The target is a UPF0033 domain-containing protein from Alphaproteobacteria, possibly a single domain of it.

Target sequence: MTEKSVSLRGLKCPLPALKTRKLLAGLAAGDTLTIECTDPLAAIDIPNLLRETGDTLDSSAKDGGVLTFTIRKR

The site is mostly helical, with an adjoining loop, and the binder is a 122-residue nanobody.

Starting binder: EVQLVESGGRLVRTGGSLRLSCAASGFTISTFIMGWFRQAPGKEREVVAAINPSGDLTWHADSVKGRFTISRDNAKNTVYLQMNSLKPEDTAVYYCAALSHDRRSDKAYYYWGQGTQVTVSS

Modelled complex:
Amino acid sequence: MTEKSVSLRGLKCPLPALKTRKLLAGLAAGDTLTIECTDPLAAIDIPNLLRETGDTLDSSAKDGGVLTFTIRKR
Amino acid sequence: EVQLVESGGRLVRTGGSLRLSCAASGFTISTFIMGWFRQAPGKEREVVAAINPSGDLTWHADSVKGRFTISRDNAKNTVYLQMNSLKPEDTAVYYCAALSHDRRSDKAYYYWGQGTQVTVSS
Repeated sequence: MTEKSVSLRGLKCPLPALKTRKLLAGLAAGDTLTIECTDPLAAIDIPNLLRETGDTLDSSAKDGGVLTFTIRKR
Repeated sequence: EVQLVESGGRLVRTGGSLRLSCAASGFTISTFIMGWFRQAPGKEREVVAAINPSGDLTWHADSVKGRFTISRDNAKNTVYLQMNSLKPEDTAVYYCAALSHDRRSDKAYYYWGQGTQVTVSS
């Protein structure tokens, strides 16, 4: 199982979601992706994307203006 | 032609309430993430609230959390911002914005209204 981390800091909505979708498309079932975002709209955009893809949001956190999402590929 | 038209901004006293509306034409908001932004004089535009297409996920900036509520009525092609317990710091031009998630294109879209002025007096 692959665990991948990617920084999407500085990107504005919808670019974090678009890039996350592409990253998830390259992963196998059970792999995890952790992303970092600074656009506050990612708090809506990323969960909305995952509903469409069926991938699971394992955790989310906010620290100092950075949103971190850990996603599991279905 | 794509248009977002905000309305409802006015002068209110501290502690007052206001409801902003944003009516969309030329496109259907039902597949868009919708947001409210504000810009005070001399400051950068900031996002204050956002809502997903189905309306069951919302986000509010810490500065307005518990006081402002974003909502949408997809049947009326309209988005709202209910503003309670208003403070002078809320004085700004408020803008409605739509963000498209076009899965067939990598292009990002923002559609913006012209804004509505909210002024909160002491």

On the target, the Lys12–Cys13–Pro14 loop leads into a helix bearing Ala17, Leu18, Arg21 and Lys22. A second helical stretch presents nonpolar Pro40, Leu41, Ile44 and Pro47 among polar Asp45, Asn48, Arg51 and Glu52. Numbering is sequential along each chain, not by an antibody scheme. All structures and binding effects here are computed, not measured. Each round alters the parent sequence, meaning the best design so far.

## Round 1: Ser100Met + Arg103Pro

The complex bearing Ser100Met + Arg103Pro is predicted to be about as tight as the starting one. In CDR3, proline gives up arginine's salt bridge to target Glu52 and backbone hydrogen bond to target Arg21, while Met100 finds no lasting partner. Those bonds appear dispensable, although shifted packing elsewhere may compensate. Neither replacement is kept.

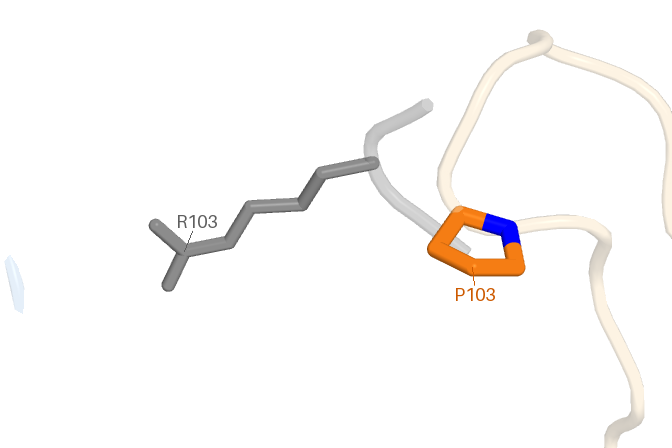
Arg103Pro, with the old binder overlaid on the new pose, the old side chain gray and the new orange; target residues, blue in close-ups, are too distant to appear here. The close-ups each come from a single predicted structure, whose polar contacts are dashed; the description keeps to bonds found in a majority of the models.

## Round 2: Tyr110Arg

The computed binding call for Tyr110Arg is a gain. This CDR3 arginine preserves tyrosine's hydrogen bond to the target's Cys13 backbone and adds packing against target Pro14. A flexible chain tipped with hydrogen-bond donors plausibly suits this loop, and it enters the parent sequence.

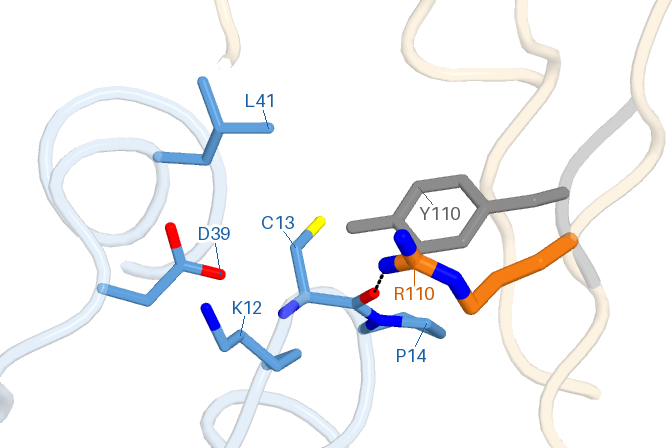
Tyr110Arg beside target Lys12, Cys13 and Pro14.

## Round 3: Leu99Trp

Predicted affinity with Leu99Trp declines from the parent's. In CDR3, tryptophan retains leucine's contact with target Cys13, reaches target Leu41 and hydrogen-bonds to target Asp45. However, binder Asp106 loses its salt bridge to target Lys22, suggesting that the bulky ring displaces the loop. Leucine stays.

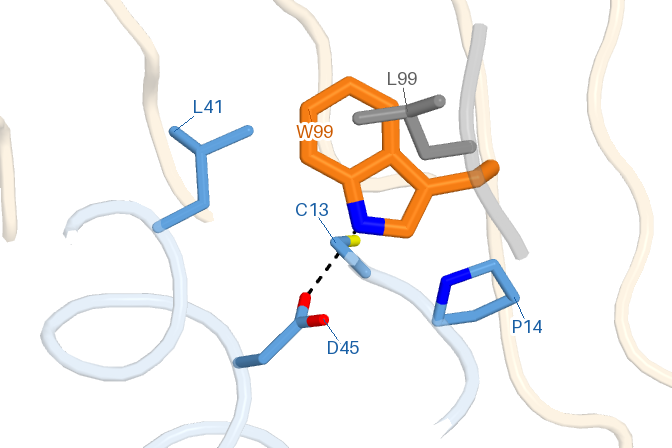
Leu99Trp with target Cys13, Pro14, Leu41 and Asp45.

## Round 4: Ile33Leu + Leu99Phe

With Ile33Leu + Leu99Phe, modelled binding improves. Leu33 in CDR1 still lies against target Ile44 and Asp45 and now meets Cys13, while Phe99 covers target Pro14 as well as Cys13. Binder Arg110 also gains a hydrogen bond to the target's Lys12 backbone. Better nonpolar filling is a likely reason, though neither replacement can be credited alone. Both are carried forward.

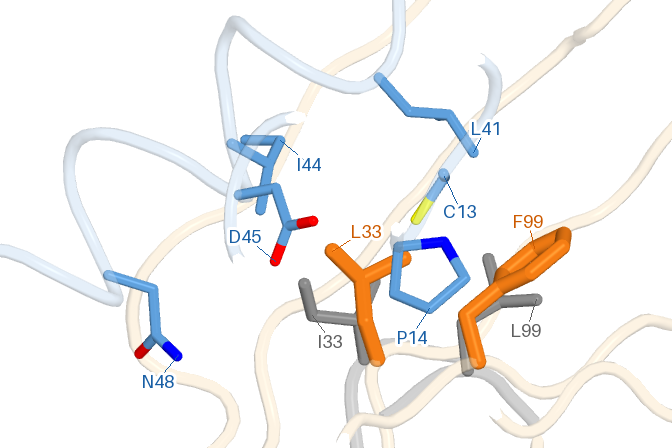
Ile33Leu + Leu99Phe among target Cys13, Pro14, Ile44 and Asp45.

## Round 5: Leu33Asp + Thr58Ile

The expectation is that Leu33Asp + Thr58Ile greatly weakens binding. Of leucine's target partners, aspartate keeps only Ile44, and binder Phe99 comes away from target Cys13 and Pro14. Position 58 in CDR2 loses only a glancing contact. Burying a carboxylate near target Asp45 may be the cost, and the pair is dropped.

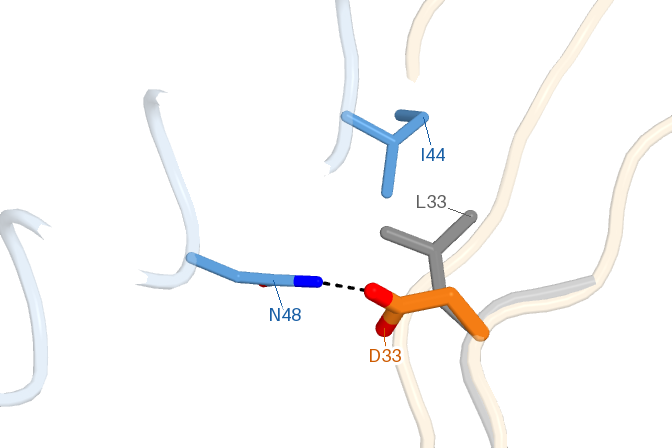
Leu33Asp near target Ile44 and Asn48, with the old binder overlaid on the new pose.

## Round 6: Thr58Val + Arg110His

The complex bearing Thr58Val + Arg110His is predicted to be far looser than the parent's. Valine grazes target Ile44 as threonine does. Histidine, probably too short for the gap, loses arginine's hydrogen bonds to the target's Lys12 and Cys13 backbone and its contact with Pro14. The parent stands.

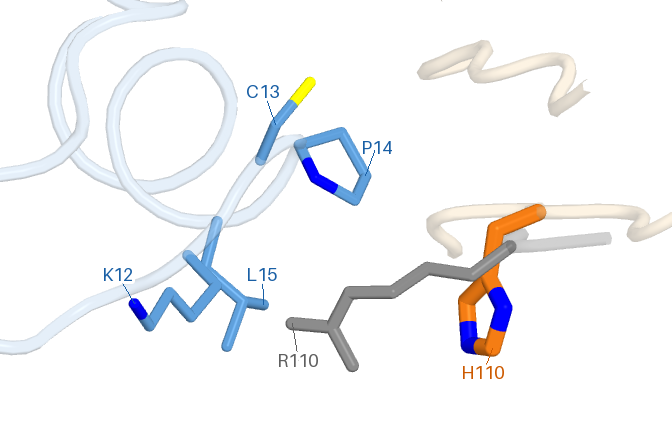
Arg110His beside target Lys12, Cys13, Pro14 and Leu15.

## Round 7: His101Tyr + Arg103Leu

The computed call for His101Tyr + Arg103Leu, both in CDR3, is a gain in binding. Tyrosine keeps histidine's contacts with target Pro14, Ala17 and Leu18 and its hydrogen bond to Arg21, and now also rests against that arginine. Leu103 removes a positive charge beside target Arg21 and lies along both Arg21 and Lys22. CDR2 gains packing too. Less repulsion and broader nonpolar contact may both contribute, and the pair joins the parent sequence.

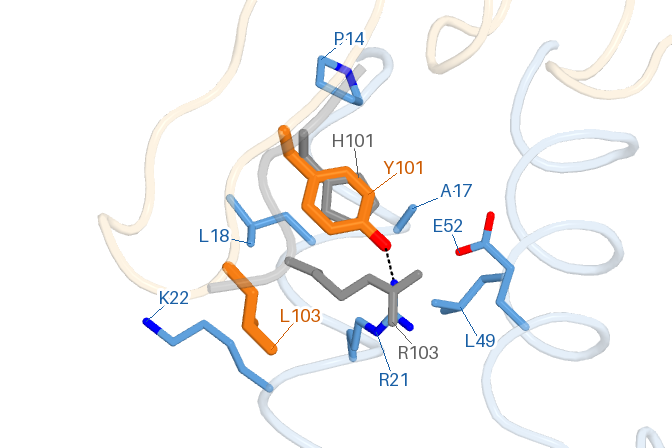
His101Tyr + Arg103Leu with target Pro14, Ala17, Leu18, Arg21 and Lys22.

## Round 8: Phe99Ile

Predicted affinity with Phe99Ile falls far below the parent's. Isoleucine still touches target Cys13 and Pro14 but misses Leu41, and binder Asn52 loses its hydrogen bond to target Asn48. The flat phenyl ring apparently spans a space that a shorter, branched chain cannot. Phenylalanine is retained.

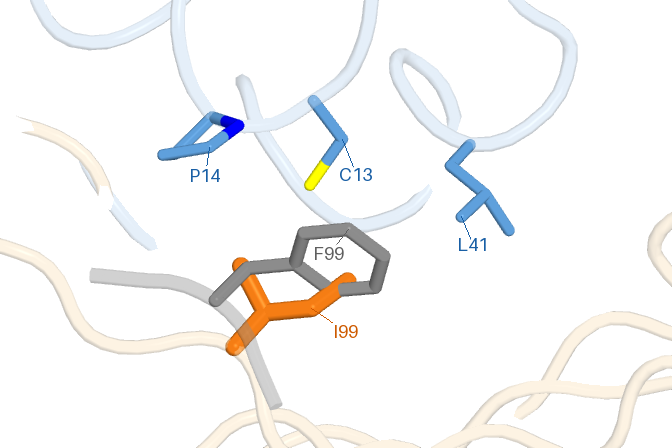
Phe99Ile with target Cys13, Pro14 and Leu41.

## Round 9: Pro53Ser + Arg110Gln

With Pro53Ser + Arg110Gln, modelled binding suffers badly. Glutamine holds the target's Cys13 backbone but releases Lys12 and Pro14. In CDR2, serine loses proline's faint contact with target Asn48 and may make the binder loop more mobile. Either change could be responsible, and neither is kept.

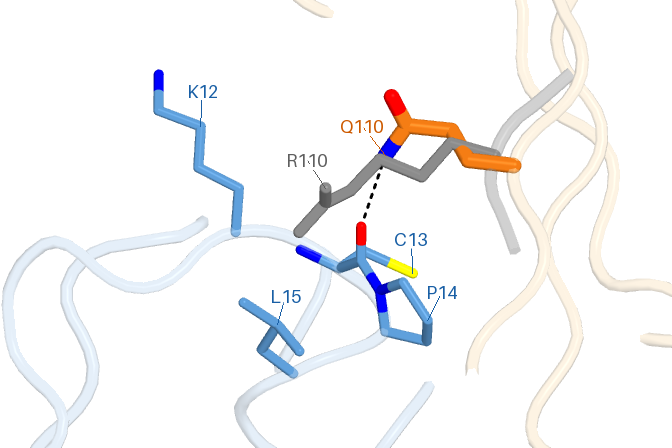
Arg110Gln beside target Lys12, Cys13 and Pro14.

## Round 10: Tyr101Arg + Leu103Arg

Tyr101Arg + Leu103Arg is expected to weaken binding. Arg101 forms salt bridges with target Asp45 and Glu52, but brings its charge close to target Arg21, tyrosine's hydrogen-bond partner. Arg103 trades leucine's packing for a backbone hydrogen bond to that same residue. Repulsion and lost packing seem to outweigh the new bridges, and the parent stands.

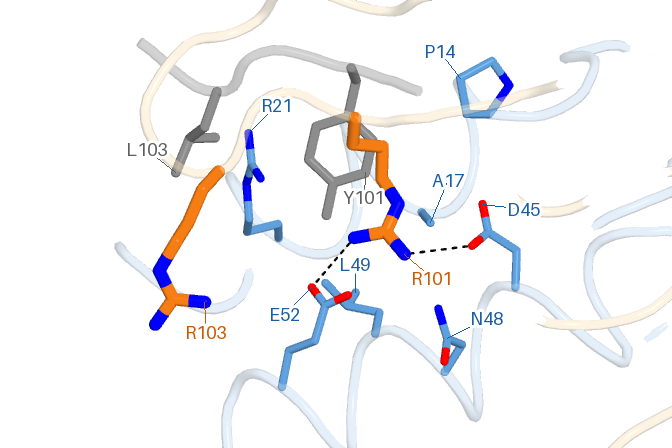
Tyr101Arg + Leu103Arg with target Arg21, Asp45 and Glu52.

## Round 11: Tyr101Phe + Lys107Arg

The complex bearing Tyr101Phe + Lys107Arg is predicted to be about as tight as the parent's. Phenylalanine keeps tyrosine's packing partners without the hydrogen bond to target Arg21, and either residue at CDR3 position 107 only brushes target Leu18. The ring therefore appears to matter more than its hydroxyl. The parent is unchanged.

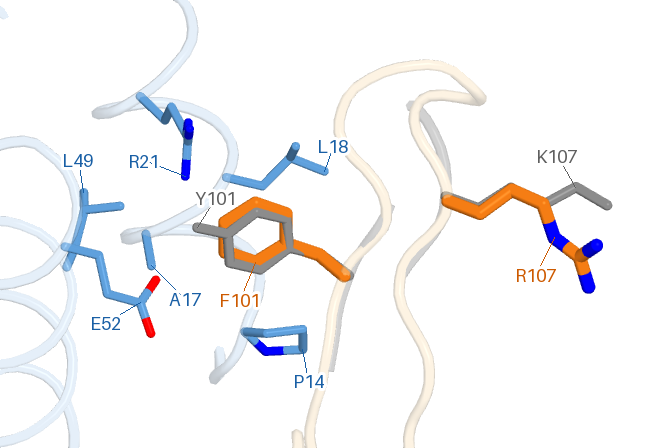
Tyr101Phe + Lys107Arg with target Pro14, Ala17, Leu18 and Arg21.

## Round 12: Asn52Asp

The computed binding call for Asn52Asp is a loss. This CDR2 replacement exchanges a hydrogen bond to target Asn48 for a salt bridge to target Arg51, and binder Leu57 parts from Asn48. Since binder Asp56 already pairs with that arginine, another acid may not repay the cost of shedding water. Asparagine stays.

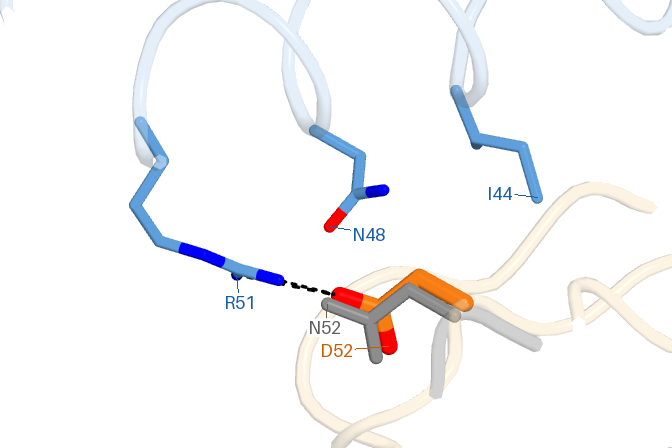
Asn52Asp with target Ile44, Asn48 and Arg51.

## Round 13: Phe99Leu + Tyr101His

Predicted affinity declines steeply with Phe99Leu + Tyr101His, which restores two starting residues. Position 99 loses target Pro14 and Leu41, position 101 loses target Ala17 and Arg21, and binder Arg110 lets go of the target's Lys12 backbone. The larger side chains may jointly seat CDR3, and both are retained.

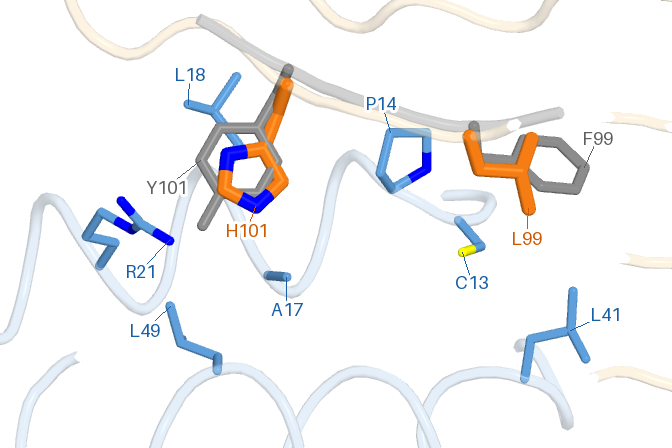
Phe99Leu + Tyr101His with target Cys13, Pro14, Ala17, Arg21 and Leu41.

## Round 14: Ile51Leu + Asp56Asn

With Ile51Leu + Asp56Asn in CDR2, modelled binding is essentially unaffected. Binder position 51 skims target Ile44 either way, while Asn56 turns the salt bridge with target Arg51 into a hydrogen bond. A neutral polar partner seems sufficient here, but the pair is not adopted.

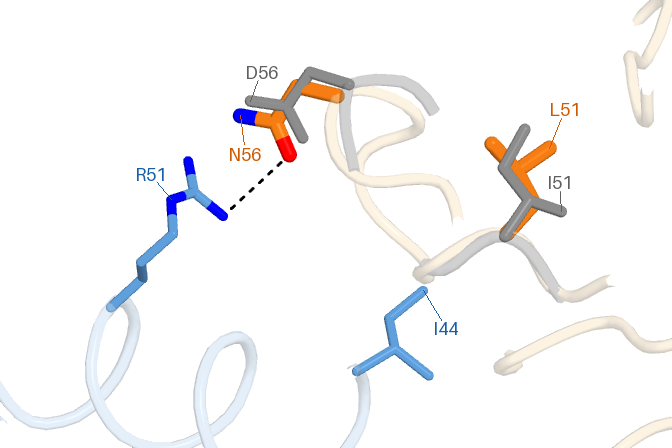
Ile51Leu + Asp56Asn near target Ile44 and Arg51.

## Round 15: Leu33His + Leu103Tyr

Leu33His + Leu103Tyr is expected to weaken binding sharply. Histidine hydrogen-bonds to target Asp45 and meets Asn48 but leaves Ile44. Tyr103 keeps target Arg21 and loses Lys22. The new polar bond probably cannot replace the lost packing, although the two effects are not separable. Both leucines stay.

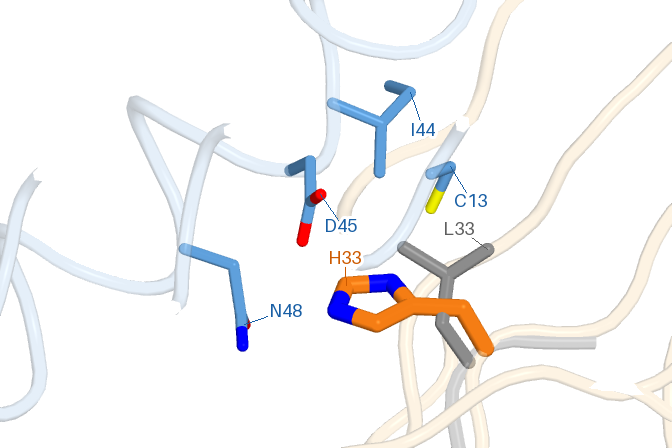
Leu33His with target Cys13, Ile44, Asp45 and Asn48.

## Round 16: Pro53Ala + Arg110Pro

The complex bearing Pro53Ala + Arg110Pro is predicted to be much looser than the parent's. Ala53 loses a marginal contact with target Asn48. Pro110, having no hydrogen-bond donor, forfeits the bonds to the target's Lys12 and Cys13 backbone and scarcely reaches the loop. That loss is a plausible cause, though moving prolines could also reshape the binder's loops. The pair is dropped.

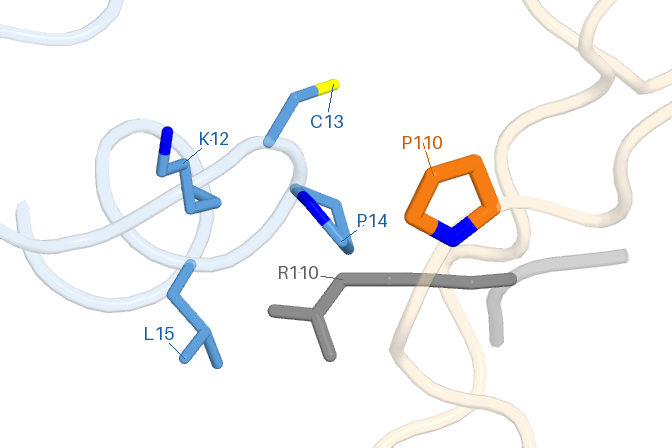
Arg110Pro beside target Lys12, Cys13 and Pro14.

## Round 17: Pro53Ser + Phe99Trp

The computed binding call for Pro53Ser + Phe99Trp is a large loss. Ser53 has no stable target partner. Tryptophan again hydrogen-bonds to target Asp45 but gives up Pro14, and binder Tyr101 separates from target Arg21. Crowding would agree with round 3, though serine may contribute. Neither replacement is kept.

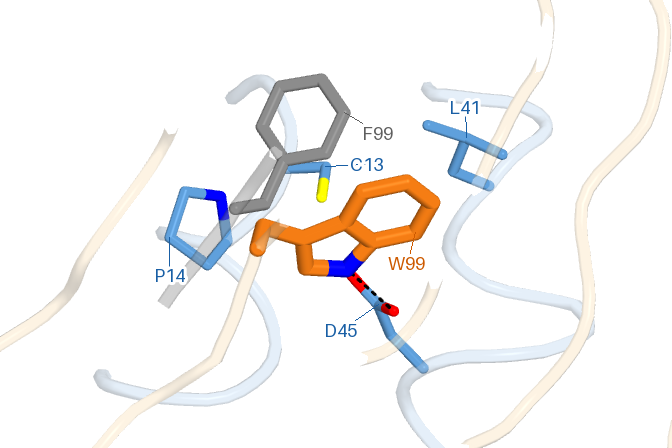
Phe99Trp with target Cys13, Pro14, Leu41 and Asp45.

## The resulting design

The best design comes from round 7 and carries Ile33Leu + Leu99Phe + His101Tyr + Arg103Leu + Tyr110Arg. It is predicted to bind far better than the start, with a confidently modelled interface.

Final binder: EVQLVESGGRLVRTGGSLRLSCAASGFTISTFLMGWFRQAPGKEREVVAAINPSGDLTWHADSVKGRFTISRDNAKNTVYLQMNSLKPEDTAVYYCAAFSYDLRSDKAYRYWGQGTQVTVSS

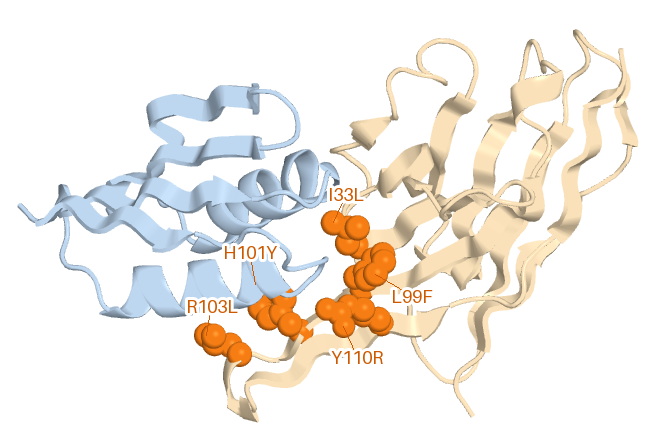
The whole final complex, with the target pale blue, the binder pale orange and side chains that differ from the start as orange spheres.

## What the target wants

The predictions favor a CDR3 that grips the target's Lys12–Pro14 loop, with arginine at 110 bonding to its backbone and phenylalanine at 99 bridging to target Leu41. Around target Arg21, they favor tyrosine or phenylalanine at binder position 101 together with leucine at 103. Against the other helix, binder Leu33, Leu57 and Trp59 cover target Ile44, though the last two are never varied. Binder position 52 does better with asparagine than aspartate, while 56 appears to accept either.

The predictions argue against tryptophan or smaller aliphatic residues at 99 and, on evidence from paired replacements, against charged or polar residues at 33, shorter side chains at 110, and arginines together at 101 and 103. On this surface, an added salt bridge or hydrogen bond is not expected to repay the loss of well-fitted packing.